Student: What are we starting from, and how does it sit?

Tutor: The target is a bacterial DUF2612 domain-containing protein: MTVSATLNPTDSNTPMSDQAYIAQLRKIAAKQPEQAKDLAWELFKELQKSDQQYRLPGVFAEGTAPESPHGDCEGINMNLYGAPWLRGMDMLVRLGQLLGGIGWTGKTFNAKTGTGYNRLTPSAKIAALLVMPHYKLRNINDELIGFDFYHSINNSPVAPNIPVRAITYDAPEFKNPLVLPKTRDEIVEIVPDVYLGRVLIRGTFGWKLSGYFGLRYPVGG

The starting design is a three-helix minibinder: LLKFSEEELDDAFDAFFDHEDEVTEEDVADMLDDYFNGGSSDSSDDERAFKQAGVIFILAKVFFGF

Structure prediction before any mutation:
Amino acid sequence: MTVSATLNPTDSNTPMSDQAYIAQLRKIAAKQPEQAKDLAWELFKELQKSDQQYRLPGVFAEGTAPESPHGDCEGINMNLYGAPWLRGMDMLVRLGQLLGGIGWTGKTFNAKTGTGYNRLTPSAKIAALLVMPHYKLRNINDELIGFDFYHSINNSPVAPNIPVRAITYDAPEFKNPLVLPKTRDEIVEIVPDVYLGRVLIRGTFGWKLSGYFGLRYPVGG
Amino acid sequence: LLKFSEEELDDAFDAFFDHEDEVTEEDVADMLDDYFNGGSSDSSDDERAFKQAGVIFILAKVFFGF
């Protein structure tokens, strides 16, 4: 049975919901895991489009908490939710999403220690000096890394009975810059080796959704 | 460009983020102009801290996806 990438639920004649499409991708993953990864990533690229981003909460809800993330994930920035002032700046938002946030390339997880960090291009140093001049990014293998985190499975504060893999930045030893200690990422697995993430920021009155991102492990990874 | 430390801005970040839904594109334009072109000397320390925290948060959100 061939699985068609064109069965995306945007067709009004016989629309396939995102729920049904993800179920189909999971069936593909059982026999053709790299094809399922590619199809899930193409779904994420479609969800980056400004007129498709409304689908992100529903797609996130179909995911499950990943058990033992380990290794280097490449990233894609998909949405800056919870920032109404950005909605009138569609061009800037699209450009930032296309670039994955200037300088961010992904996250690296250690399943054994429950830790991880973000990977950045060297150009991120200039942006970091503008935003967080006292925070020092580290060099590893011609990449910049920082914004260290712990990760573990727990229930989301915005959906208390829904387990997610939480990524938290507030451990004092990390000395993460001011906004990051208030930040919680939540990731769910859509198909093996592909995660959808959302960003929550804690304000005085609770957590607010700030954006979405995608992660995937490299081919054969 | 940075008139206050992160520790001095903590309450201002909370205030900006808690009221982010009320911020307009015109407010952002005004805040960015003040940030890069020097703010008004008429502003209180609280107002200047709020604007600085807002600009830092906006730039972090756009560039790093916070």

All structures and binding effects here are computed, not measured. The binder's first helix lies along target Leu178, Lys182 and Lys208, its first turn meets target Trp85, and its third helix and tail reach Ala127, Phe147 and Ser210. Residues numbered up to 66 are the binder's; higher numbers are the target's. Each design is compared with the parent, the best so far.

Student: What about D14S/E20V/K61V? Asp14 forms a salt bridge with target Lys182, Glu20 hydrogen-bonds to Trp85, and Lys61 to Ser210.

Tutor: By the model, this design is less likely to bind, so the parent stays. It has no reliable placement. The new side chains probably cannot replace those polar links, though no single edit can be blamed.

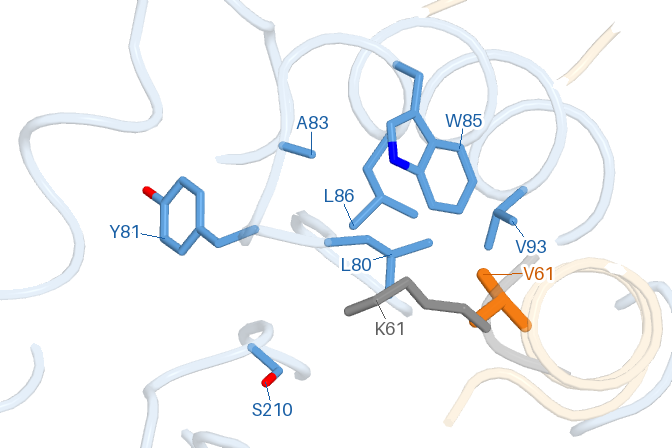
K61V near target Leu80, Trp85 and Ser210, with the old side chain gray, the new one orange and target residues blue. In every panel, a dashed line is a polar contact in that particular model; the text counts only contacts that most of the models share.

Student: And E20M/L59M? Glu20 lies against target Trp85, and Leu59 against Val131.

Tutor: This one is predicted more likely to bind and becomes the parent. Met20 only grazes Ala83 and Trp85, Met59 keeps Val131, and Lys61 gains Leu80. Removing a charge beside Trp85 may help, but the contacts explain little.

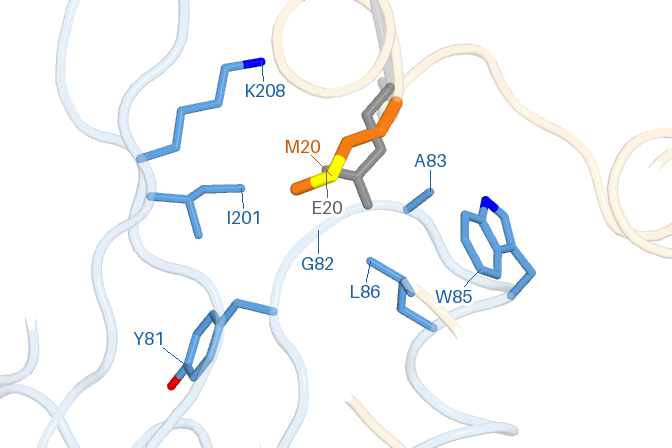
E20M near target Ala83, Trp85 and Leu86.

Student: Next is E25M/F36L/K61W. Glu25 touches target Trp85, Phe36 brushes Leu130, and Lys61 meets Leu80 while bonding to Ser210.

Tutor: The model finds binding less likely, and the edits are dropped. Met25 keeps Trp85, while Leu36 has no lasting contact. Trp61 retains Leu80 without the hydrogen bonds, so that position may need a flexible polar tip.

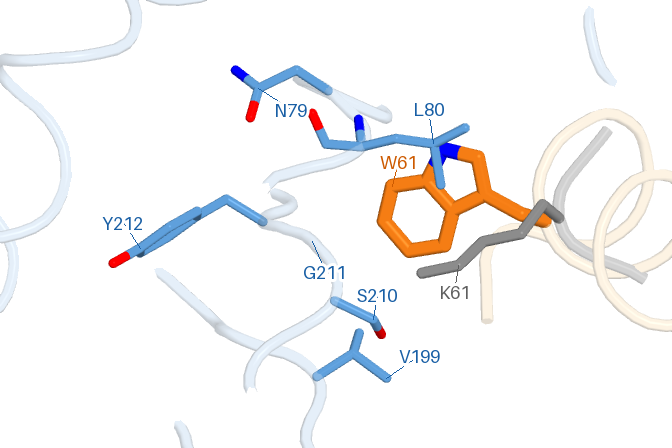
K61W near target Leu80 and Ser210.

Student: What does L1Y/F13I/F63L do? Leu1 touches target Leu130; Phe13 covers Leu178, Val179 and Lys182; Phe63 meets Ile102 and Ala127.

Tutor: It makes binding far less likely in the model, which cannot place the binder with confidence. Replacing aromatic rings with smaller side chains plausibly leaves both hydrophobic patches underfilled.

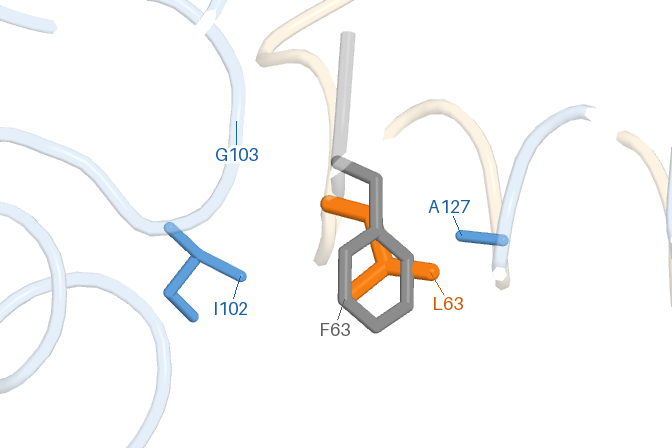
F63L near target Ile102 and Ala127.

Student: How about E6H/F17H/F66Y? Glu6 bonds to target Leu178's backbone, Phe17 rests on Val179, Lys182 and Ile201, and Phe66 on Phe147, Tyr169 and Leu180.

Tutor: Binding is predicted to be much less likely, with no dependable pose. Both phenylalanine sites are largely nonpolar, and may resist burying histidine's nitrogens or tyrosine's hydroxyl.

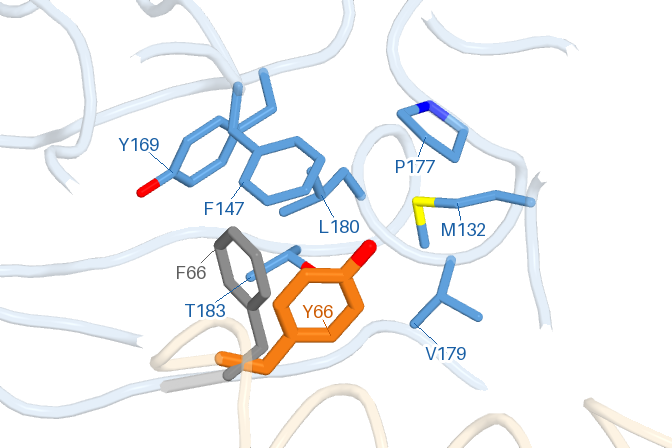
F66Y near target Phe147, Tyr169 and Leu180.

Student: Then S43D/F63W? Ser43 has no regular target contact, and Phe63 sits against Ile102 and Ala127.

Tutor: The model rates it about as likely to bind, so the parent stands. Asp43 stays clear of the target. Trp63 keeps Ala127 and makes a backbone hydrogen bond with Trp104, but loses Ile102, perhaps an even trade.

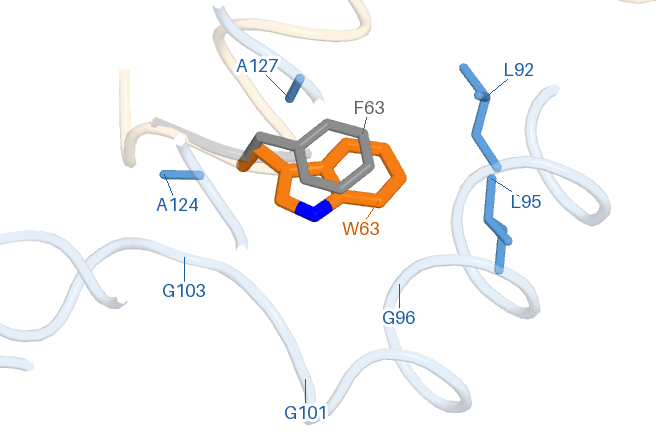
F63W near target Gly103, Ala124 and Ala127.

Student: What of M20Y/T24Y/F57Y? Met20 and Thr24 skim target Trp85, while Phe57 lies on Val179 and Ile201.

Tutor: This design is less likely to bind, by the model. Tyr20 spreads over Ala83, Trp85 and Leu86, Tyr24 still only skims, and Tyr57 bonds to Ser210 but leaves Val179. Lys61 loses its bond to Ser210's side chain, and the binder's backbone bonds to Lys208 disappear. The added contacts may displace more useful ones.

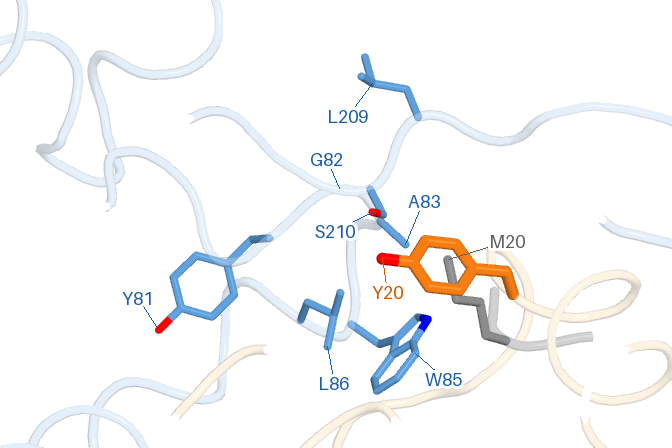
M20Y near target Ala83, Trp85 and Leu86.

Student: And V23L/F57W/K61R? Val23 touches target Trp85 and bonds to it through the backbone. Phe57 still meets Val179 and Ile201, and Lys61 meets Leu80 and Ser210.

Tutor: Here the prediction is more likely to bind, and this is the new parent. Leu23 stays against Trp85. Trp57 keeps Val179 and gives up Ile201 to reach Trp85, Leu86 and Met89. Arg61 exchanges Ser210 for a hydrogen bond to Asn77 and lies along Leu80 and Met89. Together they probably cover this hydrophobic patch better, with arginine's tip finding a polar partner.

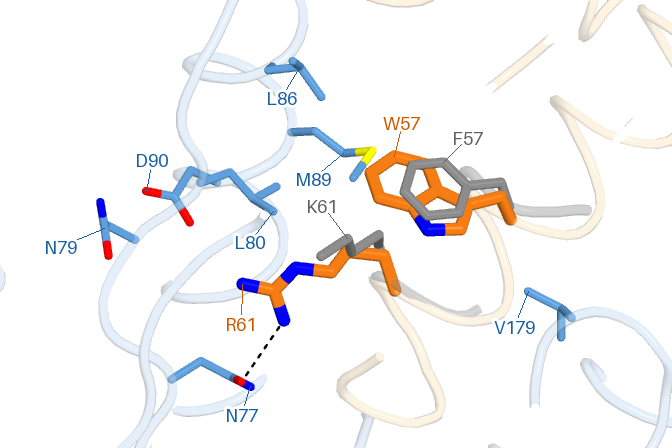
K61R and F57W near target Asn77, Leu80, Leu86 and Met89.

Student: What happens with F16E/M20S/R61D? Phe16 and Met20 now both press on target Trp85, and Arg61 bonds to Asn77.

Tutor: The modelled chance of binding falls sharply, and no trustworthy pose emerges. Glutamate and serine probably strip Trp85 of nonpolar cover, while aspartate lacks arginine's reach and reverses its charge.

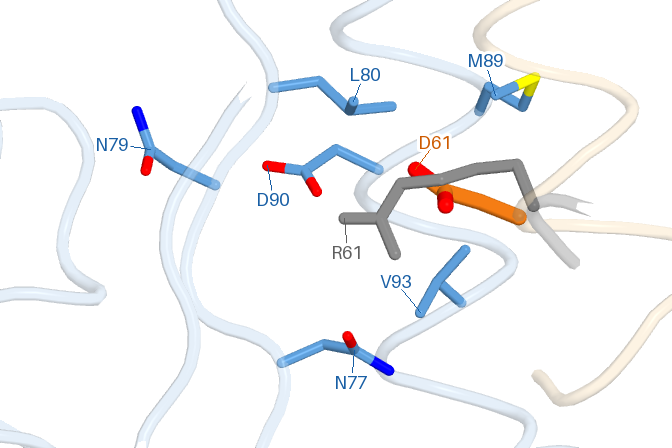
R61D, laid onto the parent's pose, near target Asn77, Leu80 and Met89.

Student: Consider E6V/F17Y/A60I. Glu6 touches target Leu178, Phe17 touches Lys182 and Ile201 with a backbone bond to Lys208, and Ala60 has no consistent contact.

Tutor: That is far less likely to bind, by the model. Ile60 reaches Leu178, but Val6 lets go of it, and Tyr17 retains only Ile201. As with histidine, a more polar ring may fit poorly at 17.

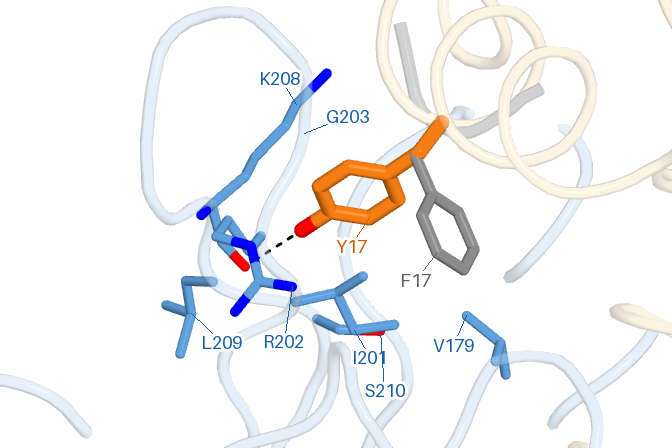
F17Y near target Ile201 and Lys208.

Student: And L9F/E25D? Leu9 lightly touches target Leu178, and Glu25 lies against Trp85.

Tutor: The model makes it much less likely to bind. Phe9 has no stable contact, Asp25 keeps Trp85, and Met59 gains Leu130. Such small shifts do not explain the large drop.

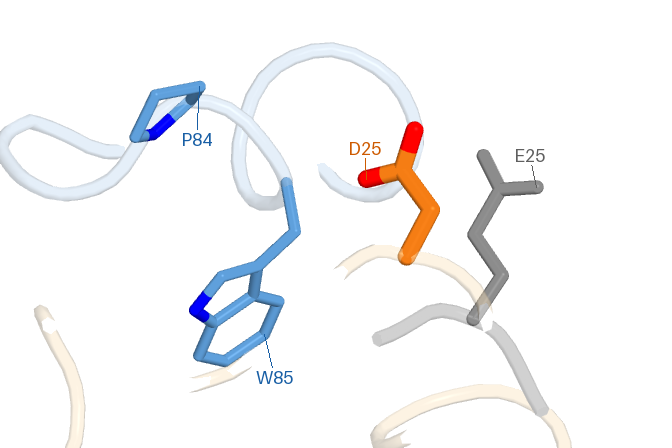
E25D near target Pro84 and Trp85.

Student: What about E6W/D14W/L23I? Glu6 meets target Leu178, Asp14 pairs with Lys182, and Leu23 meets Trp85.

Tutor: Predicted binding becomes far less likely. Trp6 covers Pro177 and Leu178, Ile23 stays with Trp85, and Trp14 lies across Lys182 and Arg202 through Thr204. The salt bridge is gone, though, and extra surface may be a poor substitute.

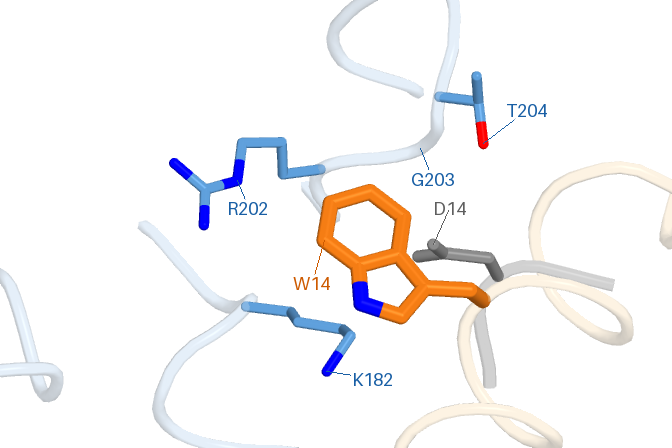
D14W near target Lys182, Arg202 and Thr204.

Student: Next, D18N/I58V/F64Y. Asp18 bonds to target Thr204's side chain and backbone, Ile58 touches Trp85 and Met89, and Phe64 nestles among Leu120, Ala124, Ala127, Ala128, Met132 and Phe147.

Tutor: Binding is much less likely, according to the model. Asn18 loses the bond to Thr204's backbone, while Val58 keeps its partners. Tyr64 bonds to the backbone of Ala124 and Ala128 but loses Ala127. Its hydroxyl may crowd this nonpolar pocket despite finding partners.

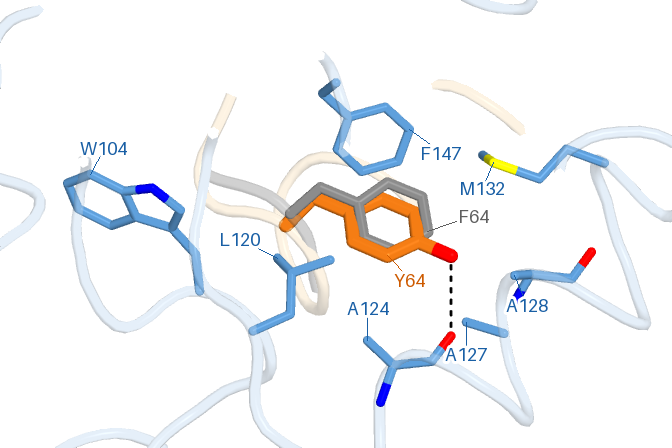
F64Y near target Ala124, Ala128, Met132 and Phe147.

Student: How does D14H/V62I/F66R fare? Asp14 pairs with target Lys182, Val62 grazes Met89, Val93 and Ile102, and Phe66 contacts Phe147, Tyr169 and Leu180.

Tutor: It comes out far less likely to bind in the model. His14 touches Lys182 without a salt bridge, and Ile62 meets Leu92. Arg66 pairs with Asp185 and bonds to Tyr169, but leaves Phe147 and approaches the like-charged Lys107. Repulsion and lost aromatic contact could outweigh those gains.

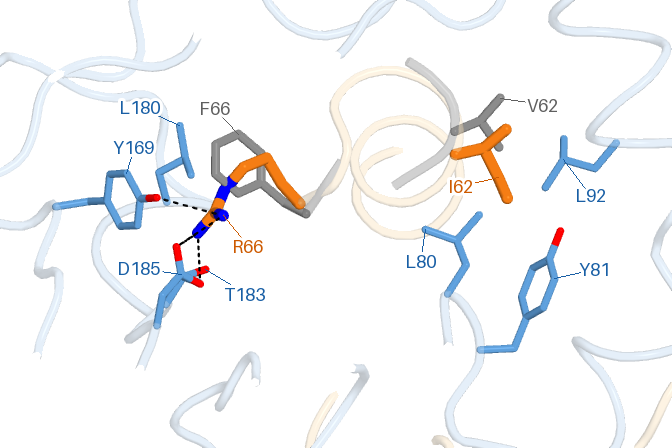
F66R and V62I near target Leu92, Tyr169, Leu180 and Asp185.

Student: And L23A/I56S/F64L? Leu23 touches target Trp85, Ile56 touches Val131 and Val179, and Phe64 fills its pocket.

Tutor: By the model, the likelihood of binding drops steeply. Ala23 still meets Trp85, Ser56 trades both valines for Leu178, and Leu64 falls short of Leu120 and Phe147. Smaller side chains probably leave gaps.

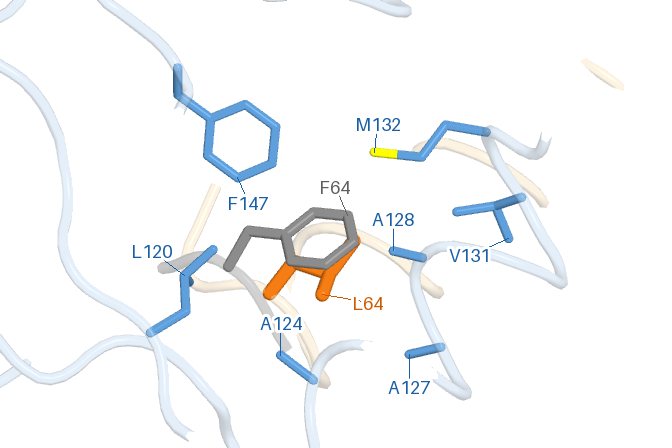
F64L near target Leu120, Ala127 and Phe147.

Student: What about D10Q/F17N/D18R? Asp10 pairs with target Lys182, Phe17 lies on Lys182 and Ile201, and Asp18 bonds to Thr204.

Tutor: The model judges it far less likely to bind. Gln10 turns the salt bridge into a hydrogen bond, Asn17 hardly reaches Ile201, and Arg18 keeps only Phe205. Removing acids and adding arginine probably suits this lysine-bearing surface badly.

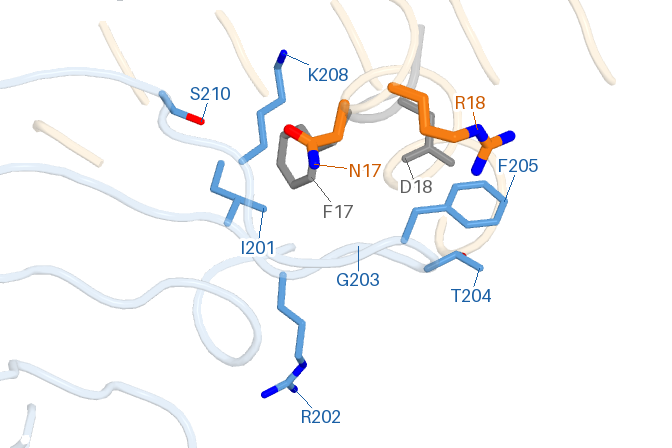
F17N and D18R near target Ile201, Thr204 and Phe205.

Student: And D11K/E25M/F63W? Asp11 has no persistent contact, and Glu25 touches target Trp85. Phe63 meets Ile102 and Ala127, and now has a backbone bond to Trp104.

Tutor: This design is more likely to bind, by the model, and its edits are kept. Lys11 stays off the target, and Met25 keeps Trp85. Trp63 retains its partners and adds Ser123, while Val62 settles against Met89. Fuller nonpolar contact may help, but E25M and F63W each appeared earlier in designs that did not improve, so neither earns sole credit.

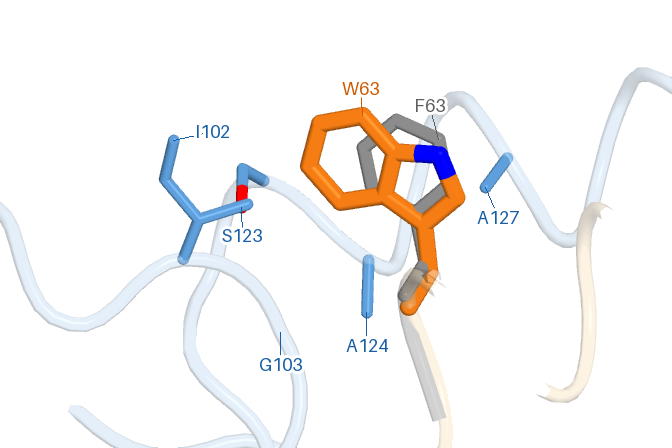
F63W near target Ile102, Ser123 and Ala127.

Student: Which design is best overall?

Tutor: That last one, which is predicted far more likely to bind than the start and has a confidently modelled interface. It carries D11K/E20M/V23L/E25M/F57W/L59M/K61R/F63W: LLKFSEEELDKAFDAFFDHMDELTMEDVADMLDDYFNGGSSDSSDDERAFKQAGVIWIMARVWFGF

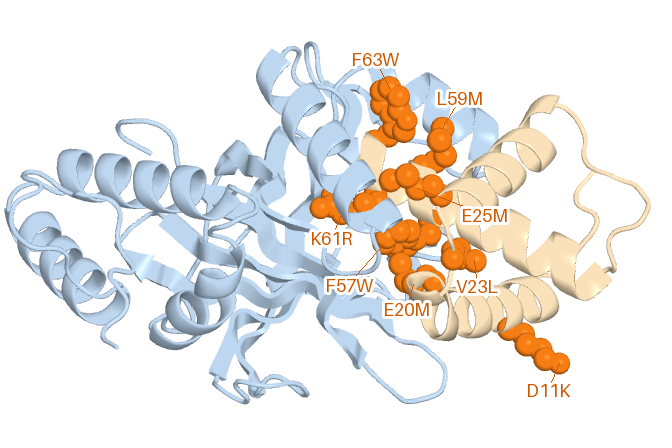
The final complex, with the target pale blue, the binder pale orange and side chains that differ from the start as orange spheres.

Student: So what does this target want from a binder?

Tutor: Edits came in groups, so single-position preferences are inferences. The predictions favor nonpolar cover around target Trp85, Leu86 and Met89, from binder Phe16, Met20, Leu23, Met25, Trp57 and Ile58. Position 61 suits a long, positive side chain, such as arginine reaching Asn77.

They also favor phenylalanine at 13 and 17, against target Leu178 and Ile201, and at 64 and 66, beside Phe147, with a large aromatic at 63 near Ile102 and Ala127. Aspartates at 10 and 14 pair with target Lys182, Asp21 pairs with Lys208, and Asp18 bonds to Thr204.

The predictions argue against shrinking those aromatics, adding polar groups at 17, 64 or 66, and giving up the acids at 10, 14 or 18, even when a replacement touches more of the target.